User: The target is thioredoxin: MWQRITITMGGSVVYIKSEEQFNEIIGAGKPVVIDFTATWCGPCQRIAPFFEELSTKYPSVTFVKVDVDEMDTISGNCGVRCMPTFLVYKDGKAQADGRLEGASPDALEELVKKFA
The starting minibinder is: DVEEAFEDFKRARRKLILAQSYLREVEKEIQSGGSSRRYLAELRRAKAQVAKLEAKLRKAMRRLREAIEQEKRRRQ

Predicted complex (target, then binder):
Amino acid sequence: MWQRITITMGGSVVYIKSEEQFNEIIGAGKPVVIDFTATWCGPCQRIAPFFEELSTKYPSVTFVKVDVDEMDTISGNCGVRCMPTFLVYKDGKAQADGRLEGASPDALEELVKKFA
Amino acid sequence: DVEEAFEDFKRARRKLILAQSYLREVEKEIQSGGSSRRYLAELRRAKAQVAKLEAKLRKAMRRLREAIEQEKRRRQ
Repeated sequence: MWQRITITMGGSVVYIKSEEQFNEIIGAGKPVVIDFTATWCGPCQRIAPFFEELSTKYPSVTFVKVDVDEMDTISGNCGVRCMPTFLVYKDGKAQADGRLEGASPDALEELVKKFA
Repeated sequence: DVEEAFEDFKRARRKLILAQSYLREVEKEIQSGGSSRRYLAELRRAKAQVAKLEAKLRKAMRRLREAIEQEKRRRQ
């Protein structure tokens, strides 16, 4: 008996499962856009397909998702106070003009373009 | 101990802040897109989540106060 392998059909978004993984990614040299999200957050879920679409459109940027319940320490250290929040990192540093709060698709694409 | 209770309190506070932000974002979606039964049900759930986390924060505050009082009596 053989089984069809089901592969996620979205873009190249990385889901963070550990602090070590997070630190490795933000230090890897490419700009990183982080989506701070939660399963219970409807607005977060509604913008998620667009975030996936952007990951395909801007391959020079690493797209990352952090679940605030699974990774409370990361979200806390990043000062996340809004759902959703998007942050940009480059060379291990949070970018001063790289923060977006709320689920605006147009604002999110403008954020990504700025650092692409 | 007091340090542990304080960390638990800070975490409960962060969770409440995030839930309150989620509620505001749902409210914003309703205002800009008009009301629907799905969005109104989500609003009700968001309000319930805030209330739940408010209760958890009150519990964490009580535990912190109790830890502080126990530490004071231990030092006497």
All structures and outcomes here come from computation, not measurement.

What happens to predicted affinity with F6L/E42D? Binder Phe6 has no steady target contact, while Glu42 hydrogen-bonds to the backbone of target Gly42 and salt-bridges to target Arg46.

Reply: Predicted affinity holds about steady, so the starting design remains the parent sequence. Leu6 makes no lasting contact either. The shorter Asp42 loses the hydrogen bond but keeps the salt bridge, which may matter more.

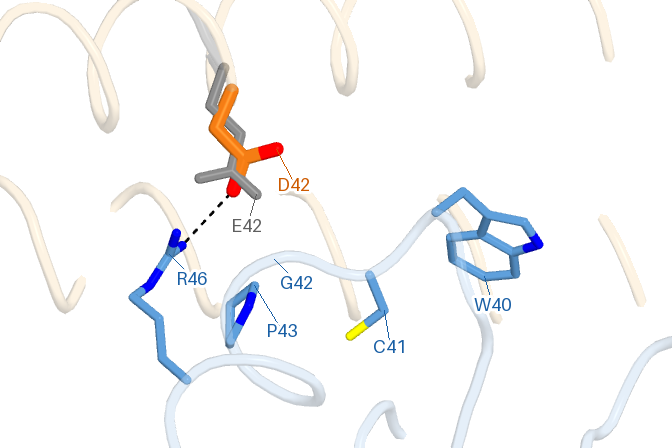
E42D beside target Trp40, Gly42 and Arg46, with the old side chain gray, the new one orange and target residues blue. These views use one predicted model apiece and draw its polar contacts as dashes; the text goes by what most predictions agree on, which may be fewer bonds.

User: Does R11S/S21L compromise recognition? Binder Arg11 rests against target Asp72, and Ser21 touches target Cys82 and hydrogen-bonds to the Met83 backbone.

Reply: No, predicted recognition improves, and this becomes the parent sequence. Ser11 hydrogen-bonds to target Asp72, and Leu21 lies against target Arg81. Binder Lys15 gains contacts with target Asp69 and Asp72, while binder Ile17 leaves Arg81. The interface seems to resettle, and neither replacement can be credited alone.

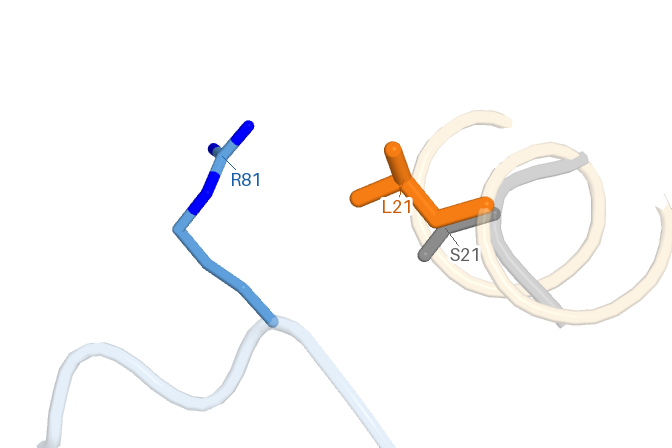
S21L near target Arg81, with the old binder laid onto the new pose.

User: Predict the consequence of Q49N/K72I. Binder Gln49 touches target Trp40 and hydrogen-bonds to Asp69; binder Lys72 has no steady partner.

Reply: Probably much weaker engagement, with no reliable pose, so the parent sequence stays. The shorter asparagine may not reach target Asp69, but an indirect effect of K72I cannot be excluded.

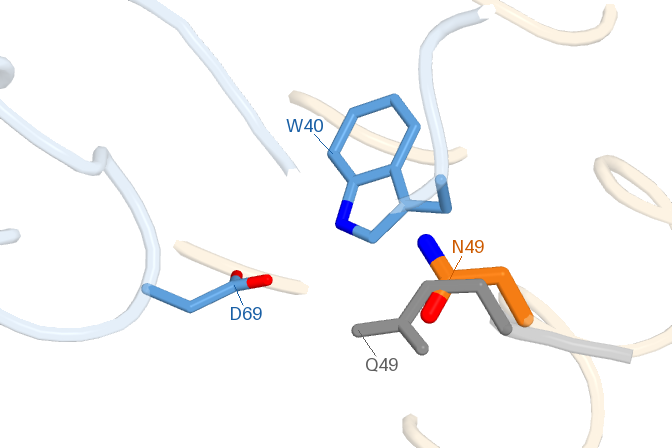
Q49N with target Trp40 and Asp69.

User: Does R14Y/K15H/R38W make a weaker binder? Binder Arg14 salt-bridges to target Asp72 and hydrogen-bonds to its backbone and Thr73. Lys15 touches both target Asp69 and Asp72, bonding to the Asp69 backbone, and Arg38 lies against the like-charged target Arg46.

Reply: Yes, a far weaker one is predicted, and it is dropped. No dependable pose emerges. Removing positive charge beside the target's aspartates could outweigh any relief of repulsion at Arg46.

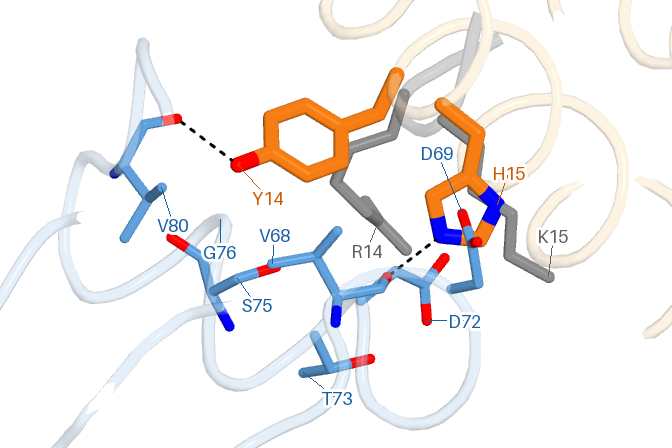
R14Y/K15H near target Asp69, Asp72 and Thr73.

User: What happens to affinity with L21W? Binder Leu21 sits against target Arg81.

Reply: Predicted affinity falls sharply, so Leu21 stays. Trp21 contacts target Cys82 and Met83 instead of Arg81. The rigid ring may be too bulky here, though the contacts alone do not explain so large a loss.

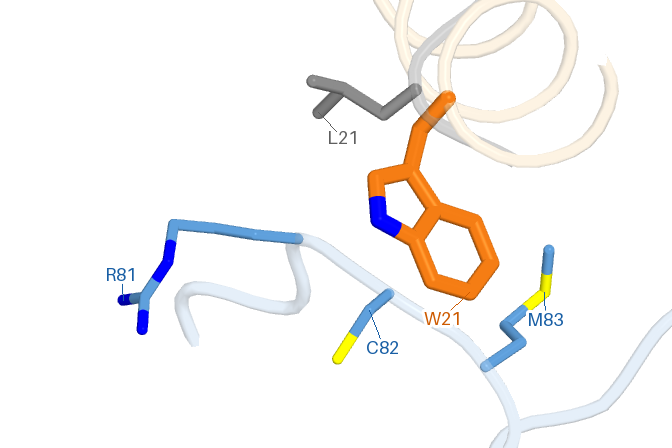
L21W beside target Arg81, Cys82 and Met83.

User: Does R14H/Y22H/Q49M compromise recognition? Binder Arg14 holds target Asp72 and Thr73, and Gln49 meets target Trp40 and Asp69. Tyr22 nestles against target Trp40, Cys41 and Pro43 and hydrogen-bonds to the Gly42 backbone.

Reply: Yes, severely in the prediction, and the parent sequence stands. The binder has no convincing placement. Each replacement plausibly weakens a polar contact, so the blame cannot be apportioned.

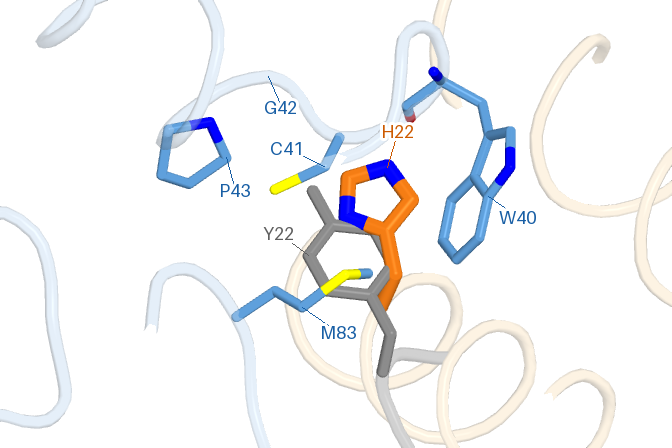
Y22H with target Trp40, Cys41, Gly42 and Pro43.

User: Predict the consequence of K15H/L18G/Q49E. Binder Lys15 contacts target Asp69 and Asp72, Leu18 fits against target Val68, Arg81 and Met83, and Gln49 meets target Trp40 and Asp69.

Reply: Probably far weaker engagement, without a settled pose, so this is discarded. Glycine removes a hydrophobic side chain and tends to loosen helices, histidine is mostly uncharged, and glutamate may repel target Asp69. Any could contribute.

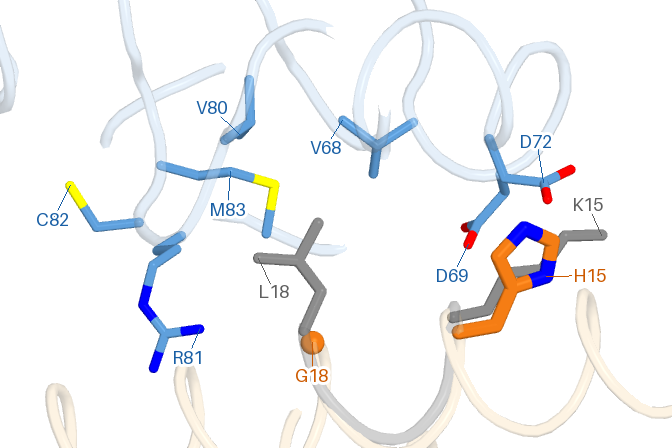
K15H/L18G near target Val68, Asp69, Asp72 and Met83, with the variant laid onto the earlier pose.

User: Would Y22D weaken the binder? Its Tyr22 covers target Trp40, Cys41 and Pro43 and bonds to the Gly42 backbone.

Reply: Yes, predicted binding is far weaker, so Tyr22 is kept. No trustworthy pose remains. A small, charged aspartate is probably a poor substitute for an aromatic ring on this largely nonpolar patch.

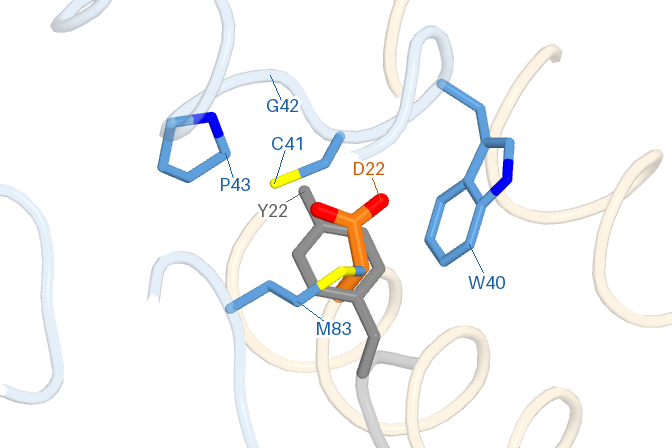
Y22D beside target Trp40, Cys41, Gly42 and Pro43.

User: What does R14I do to affinity? Binder Arg14 forms a salt bridge and hydrogen bonds at target Asp72 and Thr73.

Reply: Predicted affinity drops steeply, and Arg14 stays. Ile14 still touches target Asp72 but offers neither charge nor side-chain hydrogen bonds. Binder Gln49 also loses its bond to target Asp69, and binder Glu42 its contact with target Gly42. The arginine's polar grip seems to steady the wider interface.

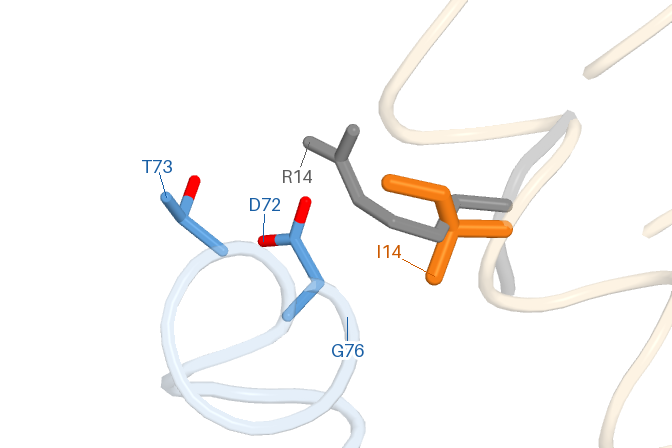
R14I with target Asp72, Thr73 and Gly76.

User: Does K15Y compromise recognition? Binder Lys15 lies along target Asp69 and Asp72, hydrogen-bonding to the Asp69 backbone.

Reply: Yes, predicted recognition suffers badly, so Lys15 is retained. The pose becomes uncertain. A flexible, positive side chain probably suits this acidic patch better than a neutral ring.

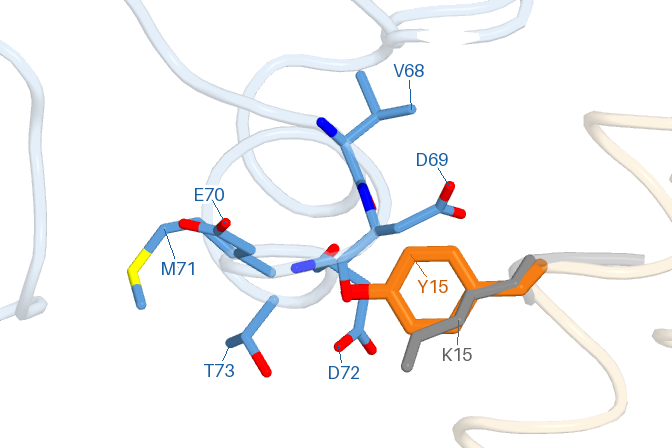
K15Y near target Asp69 and Asp72, with the variant laid onto the earlier pose.

User: Predict the consequence of L53K. Binder Leu53 makes no steady target contact.

Reply: Probably stronger engagement, and this design becomes the parent sequence. Lys53 salt-bridges to target Asp69, while binder Gln49 moves its hydrogen bond from Asp69 to target Trp40. The new charge pair likely outweighs the lost contacts, including binder Ala19's with Trp40.

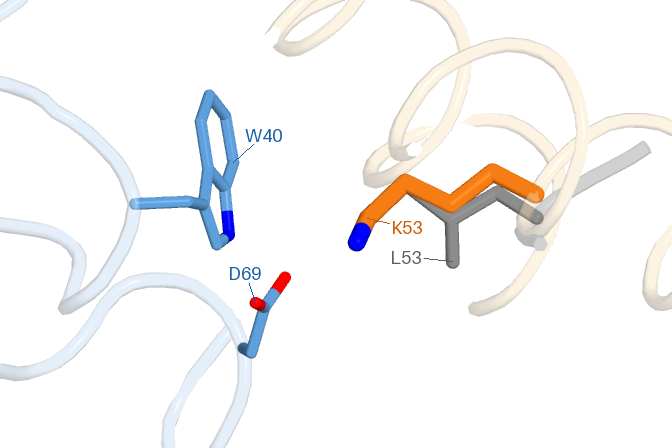
L53K with target Trp40 and Asp69.

User: Is the binder weaker with R14Y/K15Y/E42W? Its Arg14 and Lys15 now both salt-bridge to target Asp72 and also reach Thr73 and Asp69, respectively. Glu42 pairs with target Arg46.

Reply: Yes, much weaker as modelled, so the parent sequence is unchanged. Tyr14 meets target Gly76 and Val80, Tyr15 meets target Val68 and Asp72, both with backbone hydrogen bonds, and Trp42 covers target Gly42, Pro43 and Arg46. These contacts apparently cannot make up for the lost salt bridges.

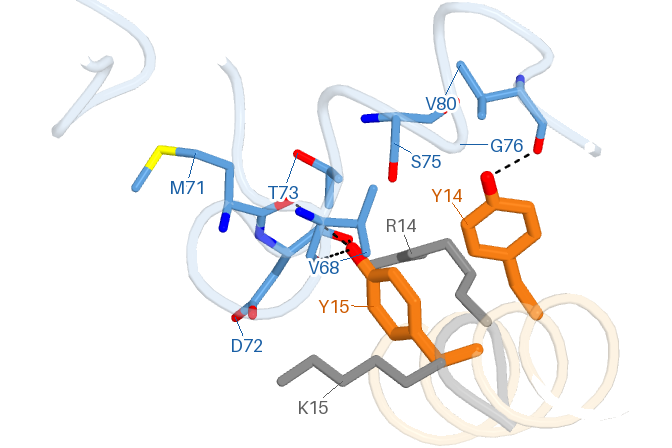
R14Y/K15Y near target Val68, Asp72, Gly76 and Val80.

User: What happens to affinity with E25Q/E42D/Q49N? Binder Glu25 currently has no steady contact, Glu42 pairs with target Arg46, and Gln49 touches and hydrogen-bonds to target Trp40.

Reply: Predicted affinity rises, giving a new parent sequence. Gln25 hydrogen-bonds to the backbone of target Met83, Asp42 keeps its salt bridge, and Asn49 and binder Arg45 rest on target Trp40, though binder Lys15 loses its salt bridge. Gln25's bond may help, but its effect is not isolated. Asn49, earlier part of a large loss, is tolerated here, perhaps because binder Lys53 now holds target Asp69.

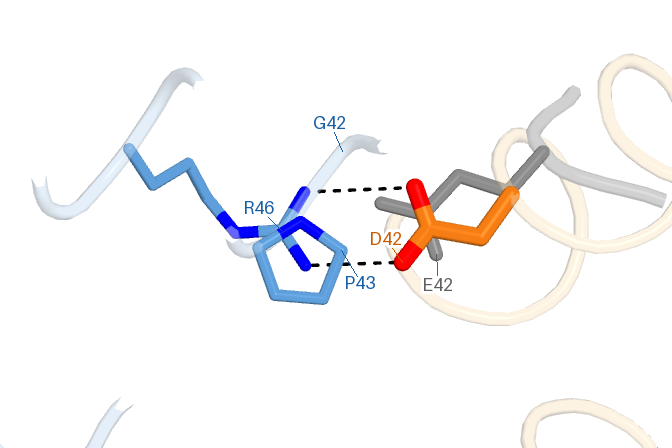
E42D beside target Gly42, Pro43 and Arg46.

User: Does L21R/R45E compromise recognition? Binder Leu21 touches target Arg81, and Arg45 touches target Trp40.

Reply: No, predicted recognition is essentially unaffected, and the parent sequence stays. Both contacts persist, although Arg21 brings like charge near target Arg81. These positions may rely more on their side chains' carbon stems than on charge.

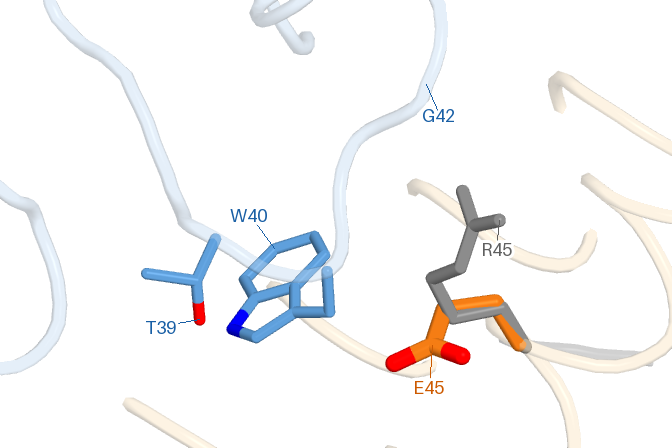
R45E with target Thr39, Trp40 and Gly42.

User: Predict the consequence of R44E. Binder Arg44 has no steady target partner.

Reply: Probably no real change in engagement, so it is not adopted. Glu44 also stays clear of the target, which likely makes the charge reversal harmless.

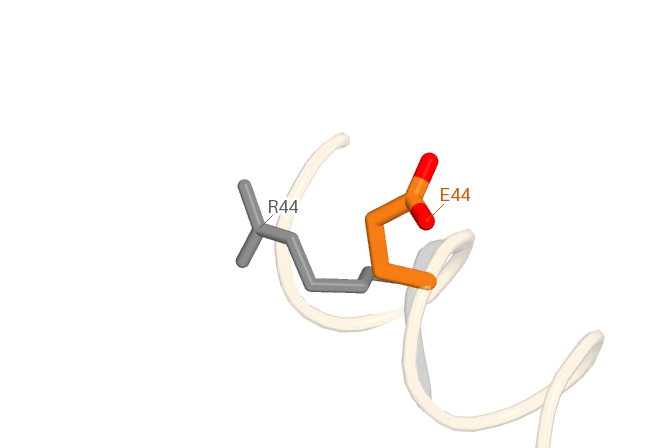
R44E, with no target residue close enough to draw.

User: Does R24G/E29R/A55R make a weaker binder? None of these binder positions steadily contacts the target in the parent sequence.

Reply: Not weaker, just about equivalent in prediction, and the parent sequence is kept. The new residues also lie outside the interface. Binder Gln25 gains a contact with target Cys82, to no evident benefit.

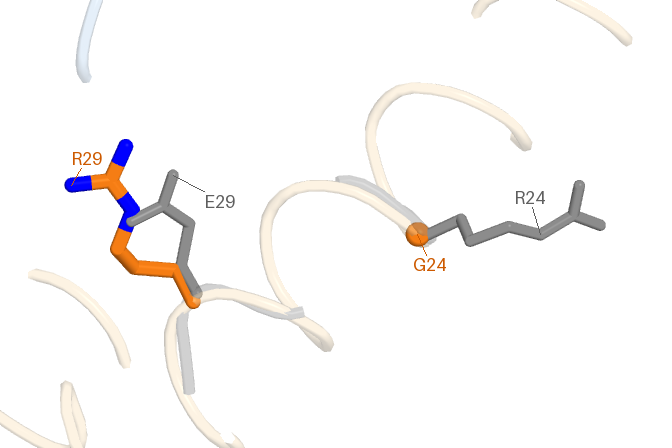
R24G/E29R, with no target residue close enough to draw.

User: Which design is best overall, and what does this target want?

Reply: The best carries R11S/S21L/E25Q/E42D/Q49N/L53K, with a confidently modelled interface and far better predicted binding than the start: DVEEAFEDFKSARRKLILAQLYLRQVEKEIQSGGSSRRYLADLRRAKANVAKKEAKLRKAMRRLREAIEQEKRRRQ

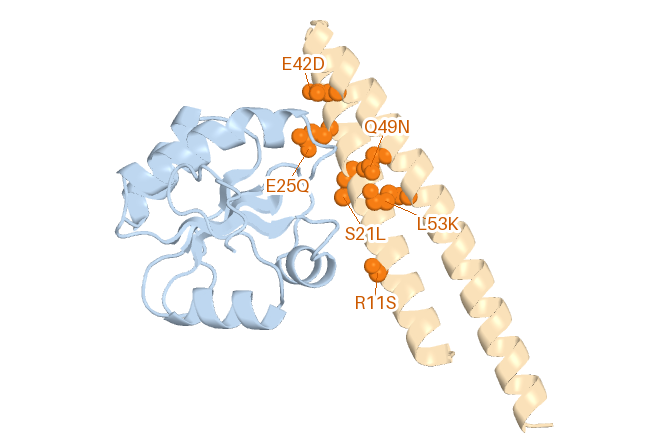
The final complex, with the target pale blue, the binder pale orange and side chains that differ from the start as orange spheres.

The predictions favor long, positive side chains facing target Asp69 and Asp72: binder Arg14, Lys15 and Lys53, with Ser11 adding a hydrogen bond. They favor aromatic Tyr22 over target Trp40, Cys41 and Pro43, and probably hydrophobic Leu18 against target Val68 and Met83, though it is never replaced alone.

Around this core, they support an acid at binder position 42 for target Arg46, and amides at 25 and 49 for the target's Met83 backbone and Trp40. Binder position 21 accepts leucine or arginine, position 45 either charge, and the positions tried away from the interface mostly matter little.

The predictions argue against neutral replacements at binder positions 14 and 15, tryptophan at 21, aspartate at 22, and trading salt bridges for aromatic bulk.